The target is a bacterial translation elongation factor-like protein, with this sequence: MKGVRIGEVTNFFGKINVAVVKLTKELKVGDSVHFLGRNTDFQQNVTSMQVEHEAISVGKAGSEVAIKTTQRVRHGDSVYLLATEE

The starting binder is an antibody Fv with these heavy and light chains: VH: QVQLVQSGAEVKKPGASVKVSCKAFGYTFTSHYMHWVRQAPGQGLEWVGWIFPKDGYPRYAQKFQGRVTMTRDTSISTAYMELSRLRSDDTAVYYCARGLPLSVLILDSWGQGTMVTVSS VL: DIQMTQSPSSVSASVGDRVTIACQASQYISKMLNWYQQRPGKAPQLLIYKASTLQSGVPSRFSGSGSGTDFTLTINSLQPEDFATYYCQQSYSALATFGGGTKLEIK

Structure prediction before any mutation:
């Protein structure tokens, strides 16, 4: 794993597979992230983000963003931004 | 009714640049992603990139990094794609296409295409 | 990068035939696959999204199936207007890739 920690999961809506992530650094649609916690370990591309039910392409440090996930995540899981692959 | 209207055909020499426009009608321009997809004569579709007009943030295919710039003017609901250092294999029809805000890569409306010909 | 491979590259068929076109992803993409139809001289049009959901206005003779890496587009009872090129495209990442296309020609 080569990544910078950029946030933490603060909520998860299992019916729609959406995680709420409090960001400490910027995240962009198209970036790859790693969700990592006690019971969580997977990577995905960020295919959508929202703030207050509106689509965004860039999530700012200090904001809470909603991210569509491919698997369940849990409160307190860390979010790492992965290096862009060639 | 959603409509994307593109600028007219261009003929360019190698080494030049081209800027294609795409004007959006029938929806809120800033609510949807705008993609650019090209098609060389007799060939398949090749994604160039997208821009999100609300904030102007673009993403480009790796092949075009450093040569393509996508911009927009929200006051006239128009997206632009500029491709620089043109070469003959950039000859293609360039399409704009609208991407859904929550499923970025579902391209539900397409412009008519702009033929760009690069020849010496 | 997620590579999309279509087969066959072309197919000849008659009006009334059933045609199946395949698309394979280089990695797992769930059901995140779209199909586009491009008639000669025209822009592509969205046909199917999320593997099996028909876009509004698309005739029921079109259907899509698949999940994971292997997907198919099926046209039942081929009509003259269906002679076109068909492209698959993954929507699993926010960075699009298209298949190479399948040209459906009149026999």
């Amino acid at each position: 794993m080569k990544g910078v920690r950029i946030g933490e999961v603060t909520n998860f809506f299992g019916k729609i597979n959406v995680a709420v992530v409090k960001l400490t650094k910027e995240l962009k649609v198209g970036d790859s992230v790693h969700f990592l916690g006690r019971n969580t370990d997977f990577q995905q591309n960020v295919t959508s983000m929202q703030v207050e039910h509106e689509a965004i392409s860039v999530g700012k440090a200090g904001s809470e963003v909603a991210i569509k996930t491919t698997q369940r995540v849990r409160h307190g899981d860390s979010v790492y931004l992965l290096a862009t692959e060639e | 009714q959603v409509q994307l209207v593109q600028s007219g055909a261009e003929v360019k020499k190698p080494g030049a640049s081209v800027k294609v426009s795409c004007k959006a009608f029938g929806y809120t321009f800033t609510s949807h992603y705008m993609h650019w997809v090209r098609q060389a004569p007799g060939q398949g579709l090749e994604w160039v990139g997208w821009i999100f007009p609300k904030d102007g943030y673009p993403r480009y295919a790796q092949k075009f990094q450093g040569r393509v710039t996508m911009t927009r003017d929200t006051s006239i609901s128009t997206a632009y794609m500029e491709l620089s250092r043109l070469r003959s294999d950039d000859t293609a029809v360039y399409y704009c296409a609208r991407g859904l805000p929550l499923s970025v890569l579902i391209l539900d409306s397409w412009g008519q295409g702009t033929m760009v010909t690069v020849s010496s | 990068d997620i590579q999309m491979t279509q087969s066959p590259s072309s197919v000849s068929a008659s009006v009334g035939d059933r045609v199946t076109i395949a698309c394979q992803a280089s990695q797992y993409i769930s059901k995140m696959l779209n199909w586009y139809q491009q008639r000669p001289g025209k822009a592509p049009q969205l046909l199917i999204y999320k593997a099996s959901t028909l876009q509004s206005g698309v005739p029921s003779r079109f259907s899509g199936s698949g999940s994971g890496t292997d997907f198919t587009l099926t046209i039942n009872s081929l009509q003259p207007e269906d002679f076109a090129t068909y492209y698959c495209q993954q929507s699993y990442s926010a960075l699009a890739t298209f298949g190479g296309g399948t040209k459906l020609e009149i026999k």

The site consists of strands and loops, mainly target residues Lys28 to Asp31 and Asn45 to Val58, with Lys68 and Thr70 alongside. Heavy CDR-H2 supplies most of the starting contacts, joined by CDR-H1, CDR-H3 and light CDR-L3. Numbering is sequential along each chain. All structures and binding changes described here are computational predictions, not measurements.

The first candidate carries heavy R59E. In CDR-H2, Arg59 forms a salt bridge with target Asp31, lies against Gly30 and hydrogen-bonds to the backbone of Val29. The variant is predicted to bind worse than the starting design. It cannot be placed reliably on the target, plausibly because glutamate gives up arginine's interactions and brings a negative charge toward Asp31.

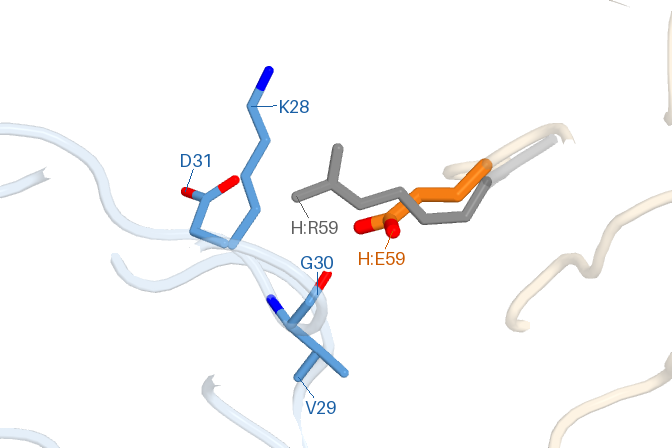
Heavy R59E is overlaid on the earlier pose, with the old side chain gray, the new one orange, and target Lys28, Val29, Gly30 and Asp31 blue. Only one of the repeated predictions is pictured each time, with dashes for its possible hydrogen bonds; only those that persist from model to model count as bonds in the text.

Heavy Y57E replaces a CDR-H2 tyrosine that rests against target Lys28, Ser57 and Val58. Per the model, binding moves downward relative to the running best, still the starting design. No dependable bound arrangement emerges. Glutamate could in principle pair with Lys28, but that seems a poor exchange for the packing surface of a ring.

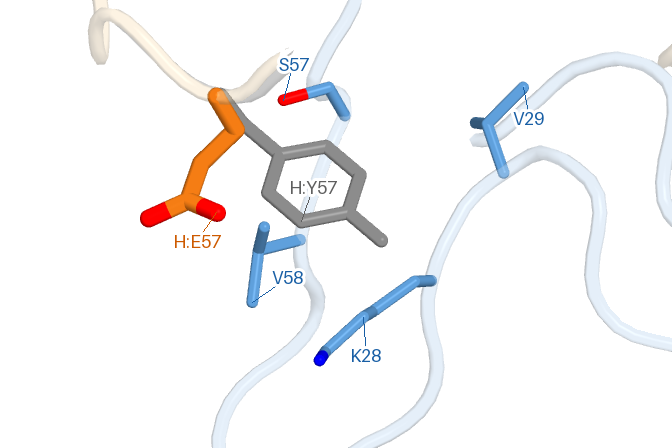
Heavy Y57E is overlaid on the earlier pose beside target Lys28, Val29, Ser57 and Val58.

Heavy Y57F removes only the hydroxyl from the same tyrosine. With it in place, the binder is predicted to outbind the running best. Phe57 meets the same target residues, so the contacts do not explain the gain; perhaps the hydroxyl costs something to desolvate and earns nothing back. The substitution is carried forward.

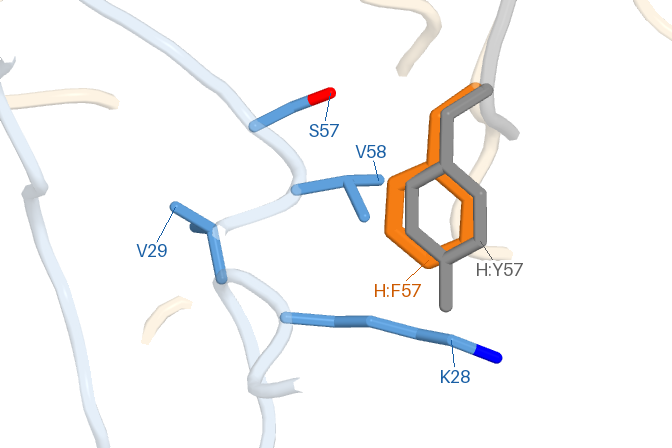
Heavy Y57F is shown with target Lys28, Val29, Ser57 and Val58.

Heavy R59N puts a short, neutral amide in place of the arginine that engages target Val29, Gly30 and Asp31. Predicted recognition of the target is far poorer, and the model settles on no clear complex. Since a neutral residue also fails, the loss of arginine's reach and positive charge is a likelier common cause than repulsion.

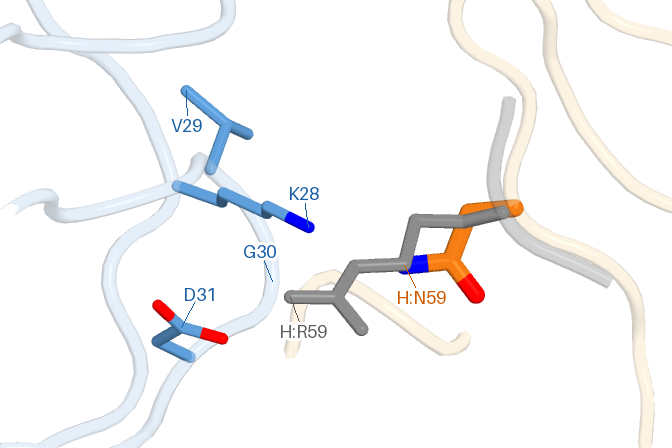
Heavy R59N is shown with target Lys28, Val29, Gly30 and Asp31.

Heavy P101Q changes a CDR-H3 proline that only grazes target Ser48 and Ala55. Swap it in and the design ends up a much weaker binder in the model, with no trustworthy placement. Such faint contacts hardly account for the loss. Proline restricts the backbone, so its role may be to shape the loop.

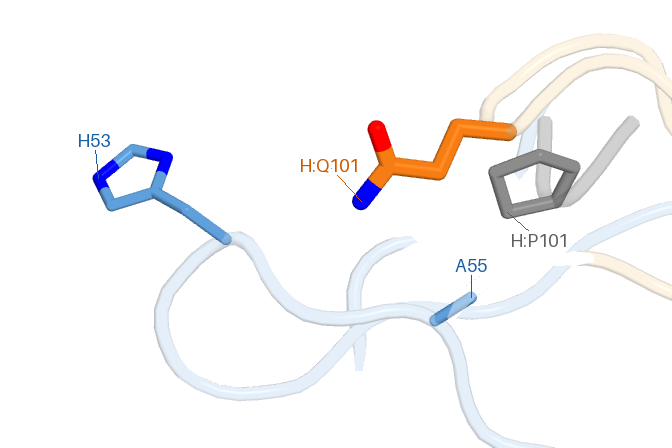
Heavy P101Q is shown with target His53 and Ala55.

The next candidate combines heavy S103E in CDR-H3 with light M32E in CDR-L1. Neither original residue touches the target consistently. Introducing the pair raises predicted affinity. Heavy Glu103 forms a salt bridge with target Lys68, while light Glu32 has no steady partner in this structure. The new charge pair is a plausible cause, although neither substitution is tested alone. Both join the running best.

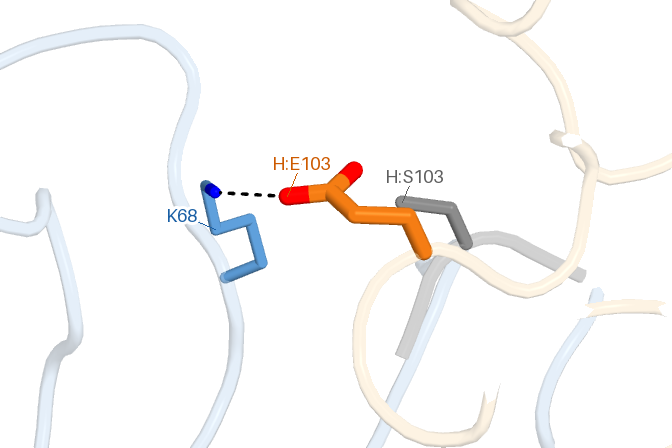
Heavy S103E is shown with target Lys68.

Light S93R enlarges a CDR-L3 serine that sits against target Asn45. The variant is expected to bind the target far worse. Arg93 merely brushes Asn45, and although heavy Val104 gains contact with target Thr47, heavy Phe57 loses its contact with target Ser57. The long, charged side chain may fit poorly enough to disturb other parts of the interface.

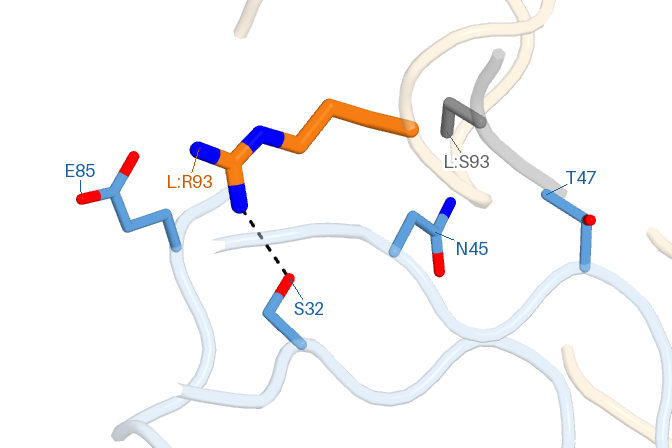
Light S93R is shown with target Ser32, Asn45, Thr47 and Glu85.

Heavy P101V and light A94G come together. The proline lightly touches target Ala55, and the alanine's backbone hydrogen-bonds to target Asn45. Computed binding moves sharply downward relative to the running best, and the bound geometry is uncertain. Glycine can make the same backbone bond in principle, but both substitutions could loosen their loops, and their effects cannot be separated here.

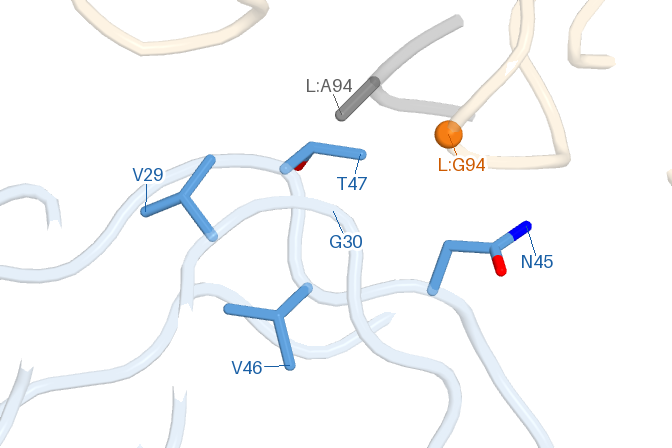
Light A94G is shown with target Val29, Gly30, Asn45, Val46 and Thr47.

Another candidate pairs heavy Y33F with heavy D55I. Tyr33 of CDR-H1 contacts target Val29 and Ser57 and hydrogen-bonds to the backbone of Ile56, while Asp55 of CDR-H2 hydrogen-bonds to target Ser57. With both in place, the binder is predicted to fall far short of the running best. No reliable complex results. Each substitution removes a hydrogen-bonding group aimed at the same target loop, and either or both may be responsible.

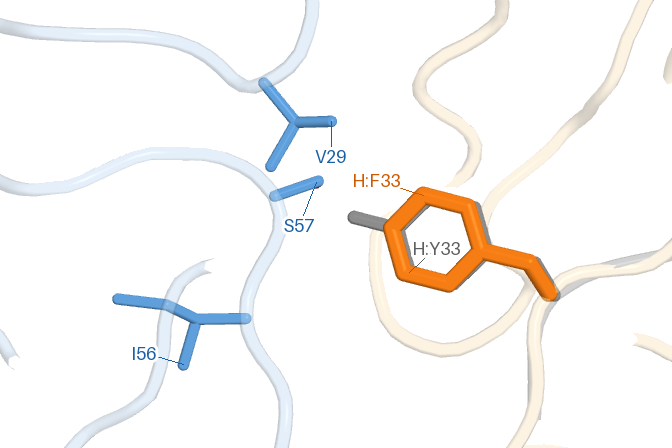
Heavy Y33F is shown with target Val29, Ile56 and Ser57.

Heavy W50Y exchanges one aromatic for another in CDR-H2, where Trp50 presses against target Val29. Modelled recognition of the target is much poorer, and the variant finds no well-defined position. Tyrosine's smaller ring probably cannot fill the space that the indole occupies beside Val29.

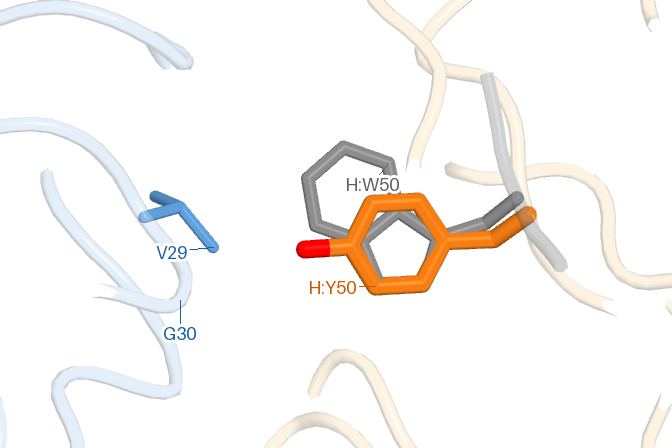
Heavy W50Y is shown with target Val29 and Gly30.

Heavy R59W brings a bulky aromatic to the position where arginine meets target Val29, Gly30 and Asp31. This swap leaves a far weaker predicted binder. Trp59 still lies against Gly30, but the salt bridge and hydrogen bond are gone and the binder shifts on the target. Bulk apparently cannot replace arginine's polar interactions.

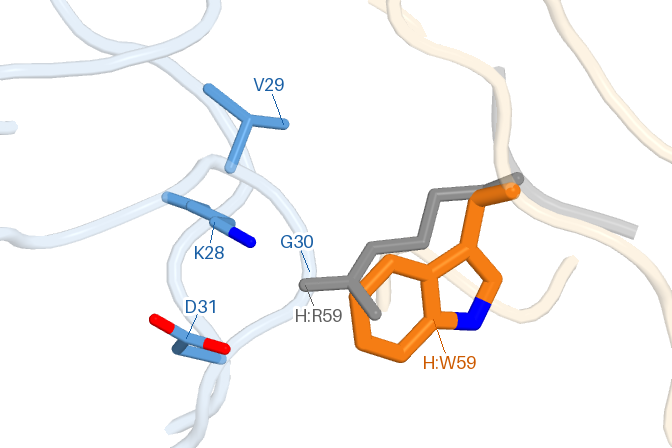
Heavy R59W is shown with target Lys28, Val29, Gly30 and Asp31.

Heavy V104P alters a CDR-H3 valine in marginal contact with target Thr47. Introducing it greatly raises predicted affinity. Pro104 settles against target Ser48, and neighbouring heavy Glu103 now packs against target Lys68 as well as pairing with its charge. Proline may hold the loop in a shape that suits both contacts. This candidate becomes the running best.

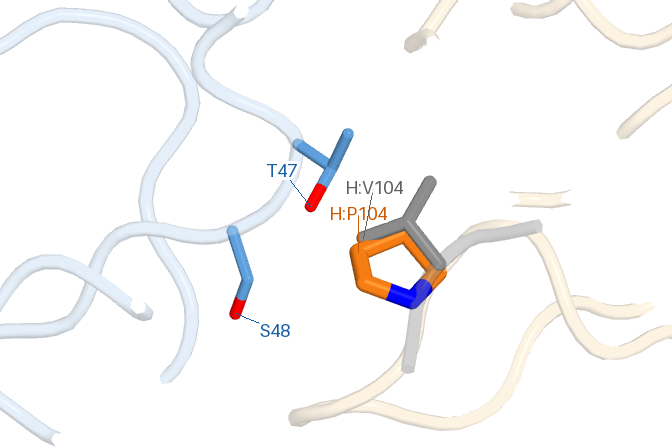
Heavy V104P is shown with target Thr47 and Ser48.

Heavy F52S changes the CDR-H2 phenylalanine that lies across target Ala55, Ile56 and Ser57. The variant is predicted to bind far worse, and no convincing docked structure appears. A small, polar serine presumably leaves this stretch of loop uncovered.

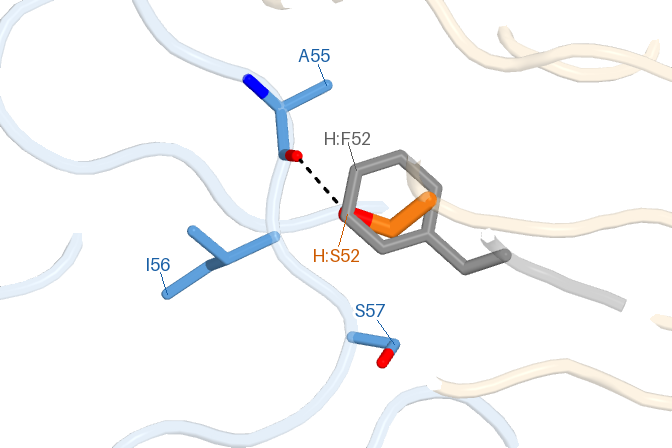
Heavy F52S is shown with target Ala55, Ile56 and Ser57.

Heavy F57L is tried with heavy P101T. Phe57 covers target Lys28, Ser57 and Val58, while Pro101 just reaches target Ala55. Per the model, binding moves steeply downward. Leu57 loses Lys28 and only skims Ser57 and Val58, and Thr101 makes faint contact with Ser48 and Ala55. Heavy Arg59 gains a hydrogen bond to the backbone of target Gly30, but this does not compensate. Reduced packing, a looser CDR-H3 or both could explain the result.

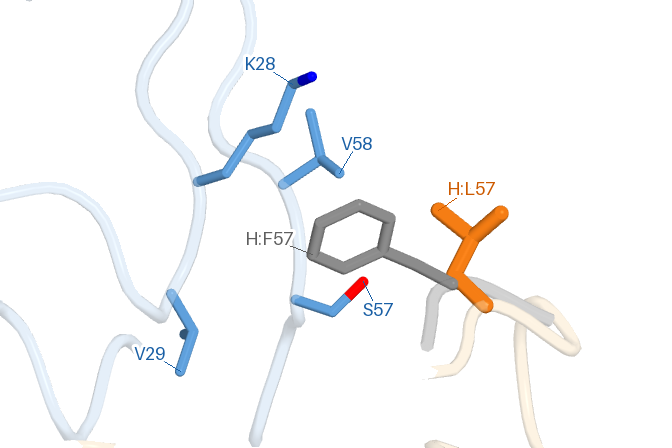
Heavy F57L is shown with target Lys28, Val29, Ser57 and Val58.

Heavy P101Y places a large aromatic where proline grazes target Ala55. With it in place, the binder is expected to underperform the running best by a wide margin. Tyr101 hydrogen-bonds to the backbone of target His53 and light Ser93 gains contact with target Asn45, but heavy Tyr33 loses its packing against target Ser57. As with glutamine here, the likely cost is the backbone constraint that proline provides.

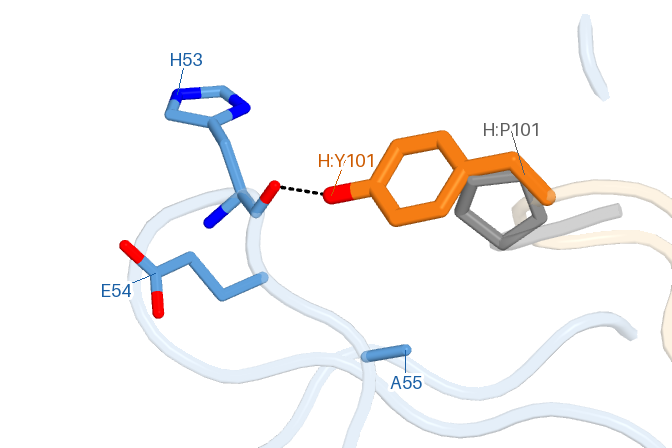
Heavy P101Y is shown with target His53, Glu54 and Ala55.

The best design overall carries heavy Y57F, S103E and V104P with light M32E. It is predicted to bind far better than the start, and its interface is modelled with confidence. Its sequences are: VH: QVQLVQSGAEVKKPGASVKVSCKAFGYTFTSHYMHWVRQAPGQGLEWVGWIFPKDGFPRYAQKFQGRVTMTRDTSISTAYMELSRLRSDDTAVYYCARGLPLEPLILDSWGQGTMVTVSS VL: DIQMTQSPSSVSASVGDRVTIACQASQYISKELNWYQQRPGKAPQLLIYKASTLQSGVPSRFSGSGSGTDFTLTINSLQPEDFATYYCQQSYSALATFGGGTKLEIK

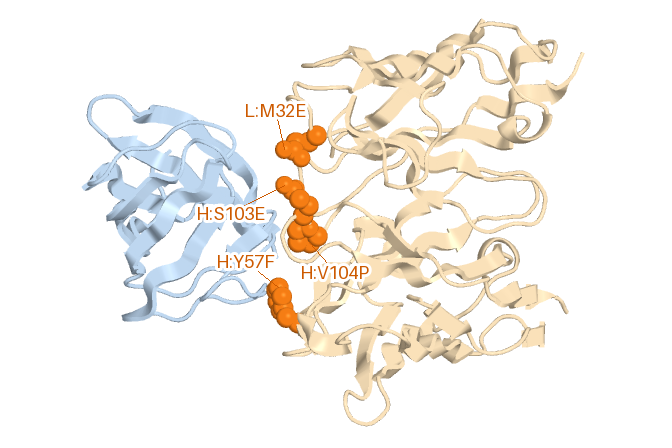
The final complex is shown with the target pale blue, the binder pale orange and the side chains that differ from the start as orange spheres.

For this target, the predictions favor an aromatic heavy-chain surface: Trp50 against target Val29, Phe52 across target Ala55 to Ser57, and Phe57, in preference to tyrosine, against target Lys28, Ser57 and Val58. Polar contacts surround these rings. The best supported is heavy Arg59, whose long, positive side chain reaches target Asp31 and the Val29 backbone. Heavy Tyr33 and Asp55, tested only together, supply hydrogen bonds, and the untested heavy Lys54 pairs with target Glu54.

Near target Lys68, the predictions favor negative charge. Both heavy Glu103 and light Glu32 form salt bridges with it in the final model, though their separate contributions are unknown. Prolines are preferred at heavy 101 and 104, probably because they shape CDR-H3, where Leu102 meets target Ser48 and Gln50. Beside target Asn45, the best design keeps the small light-chain residues Ser93 and Ala94.

The predictions argue against shrinking the aromatic rings, replacing heavy Arg59 or Pro101, removing the polar groups at heavy 33 and 55 together, or putting arginine at light 93. They also suggest caution with residues that scarcely touch the target, since these may position the ones that do.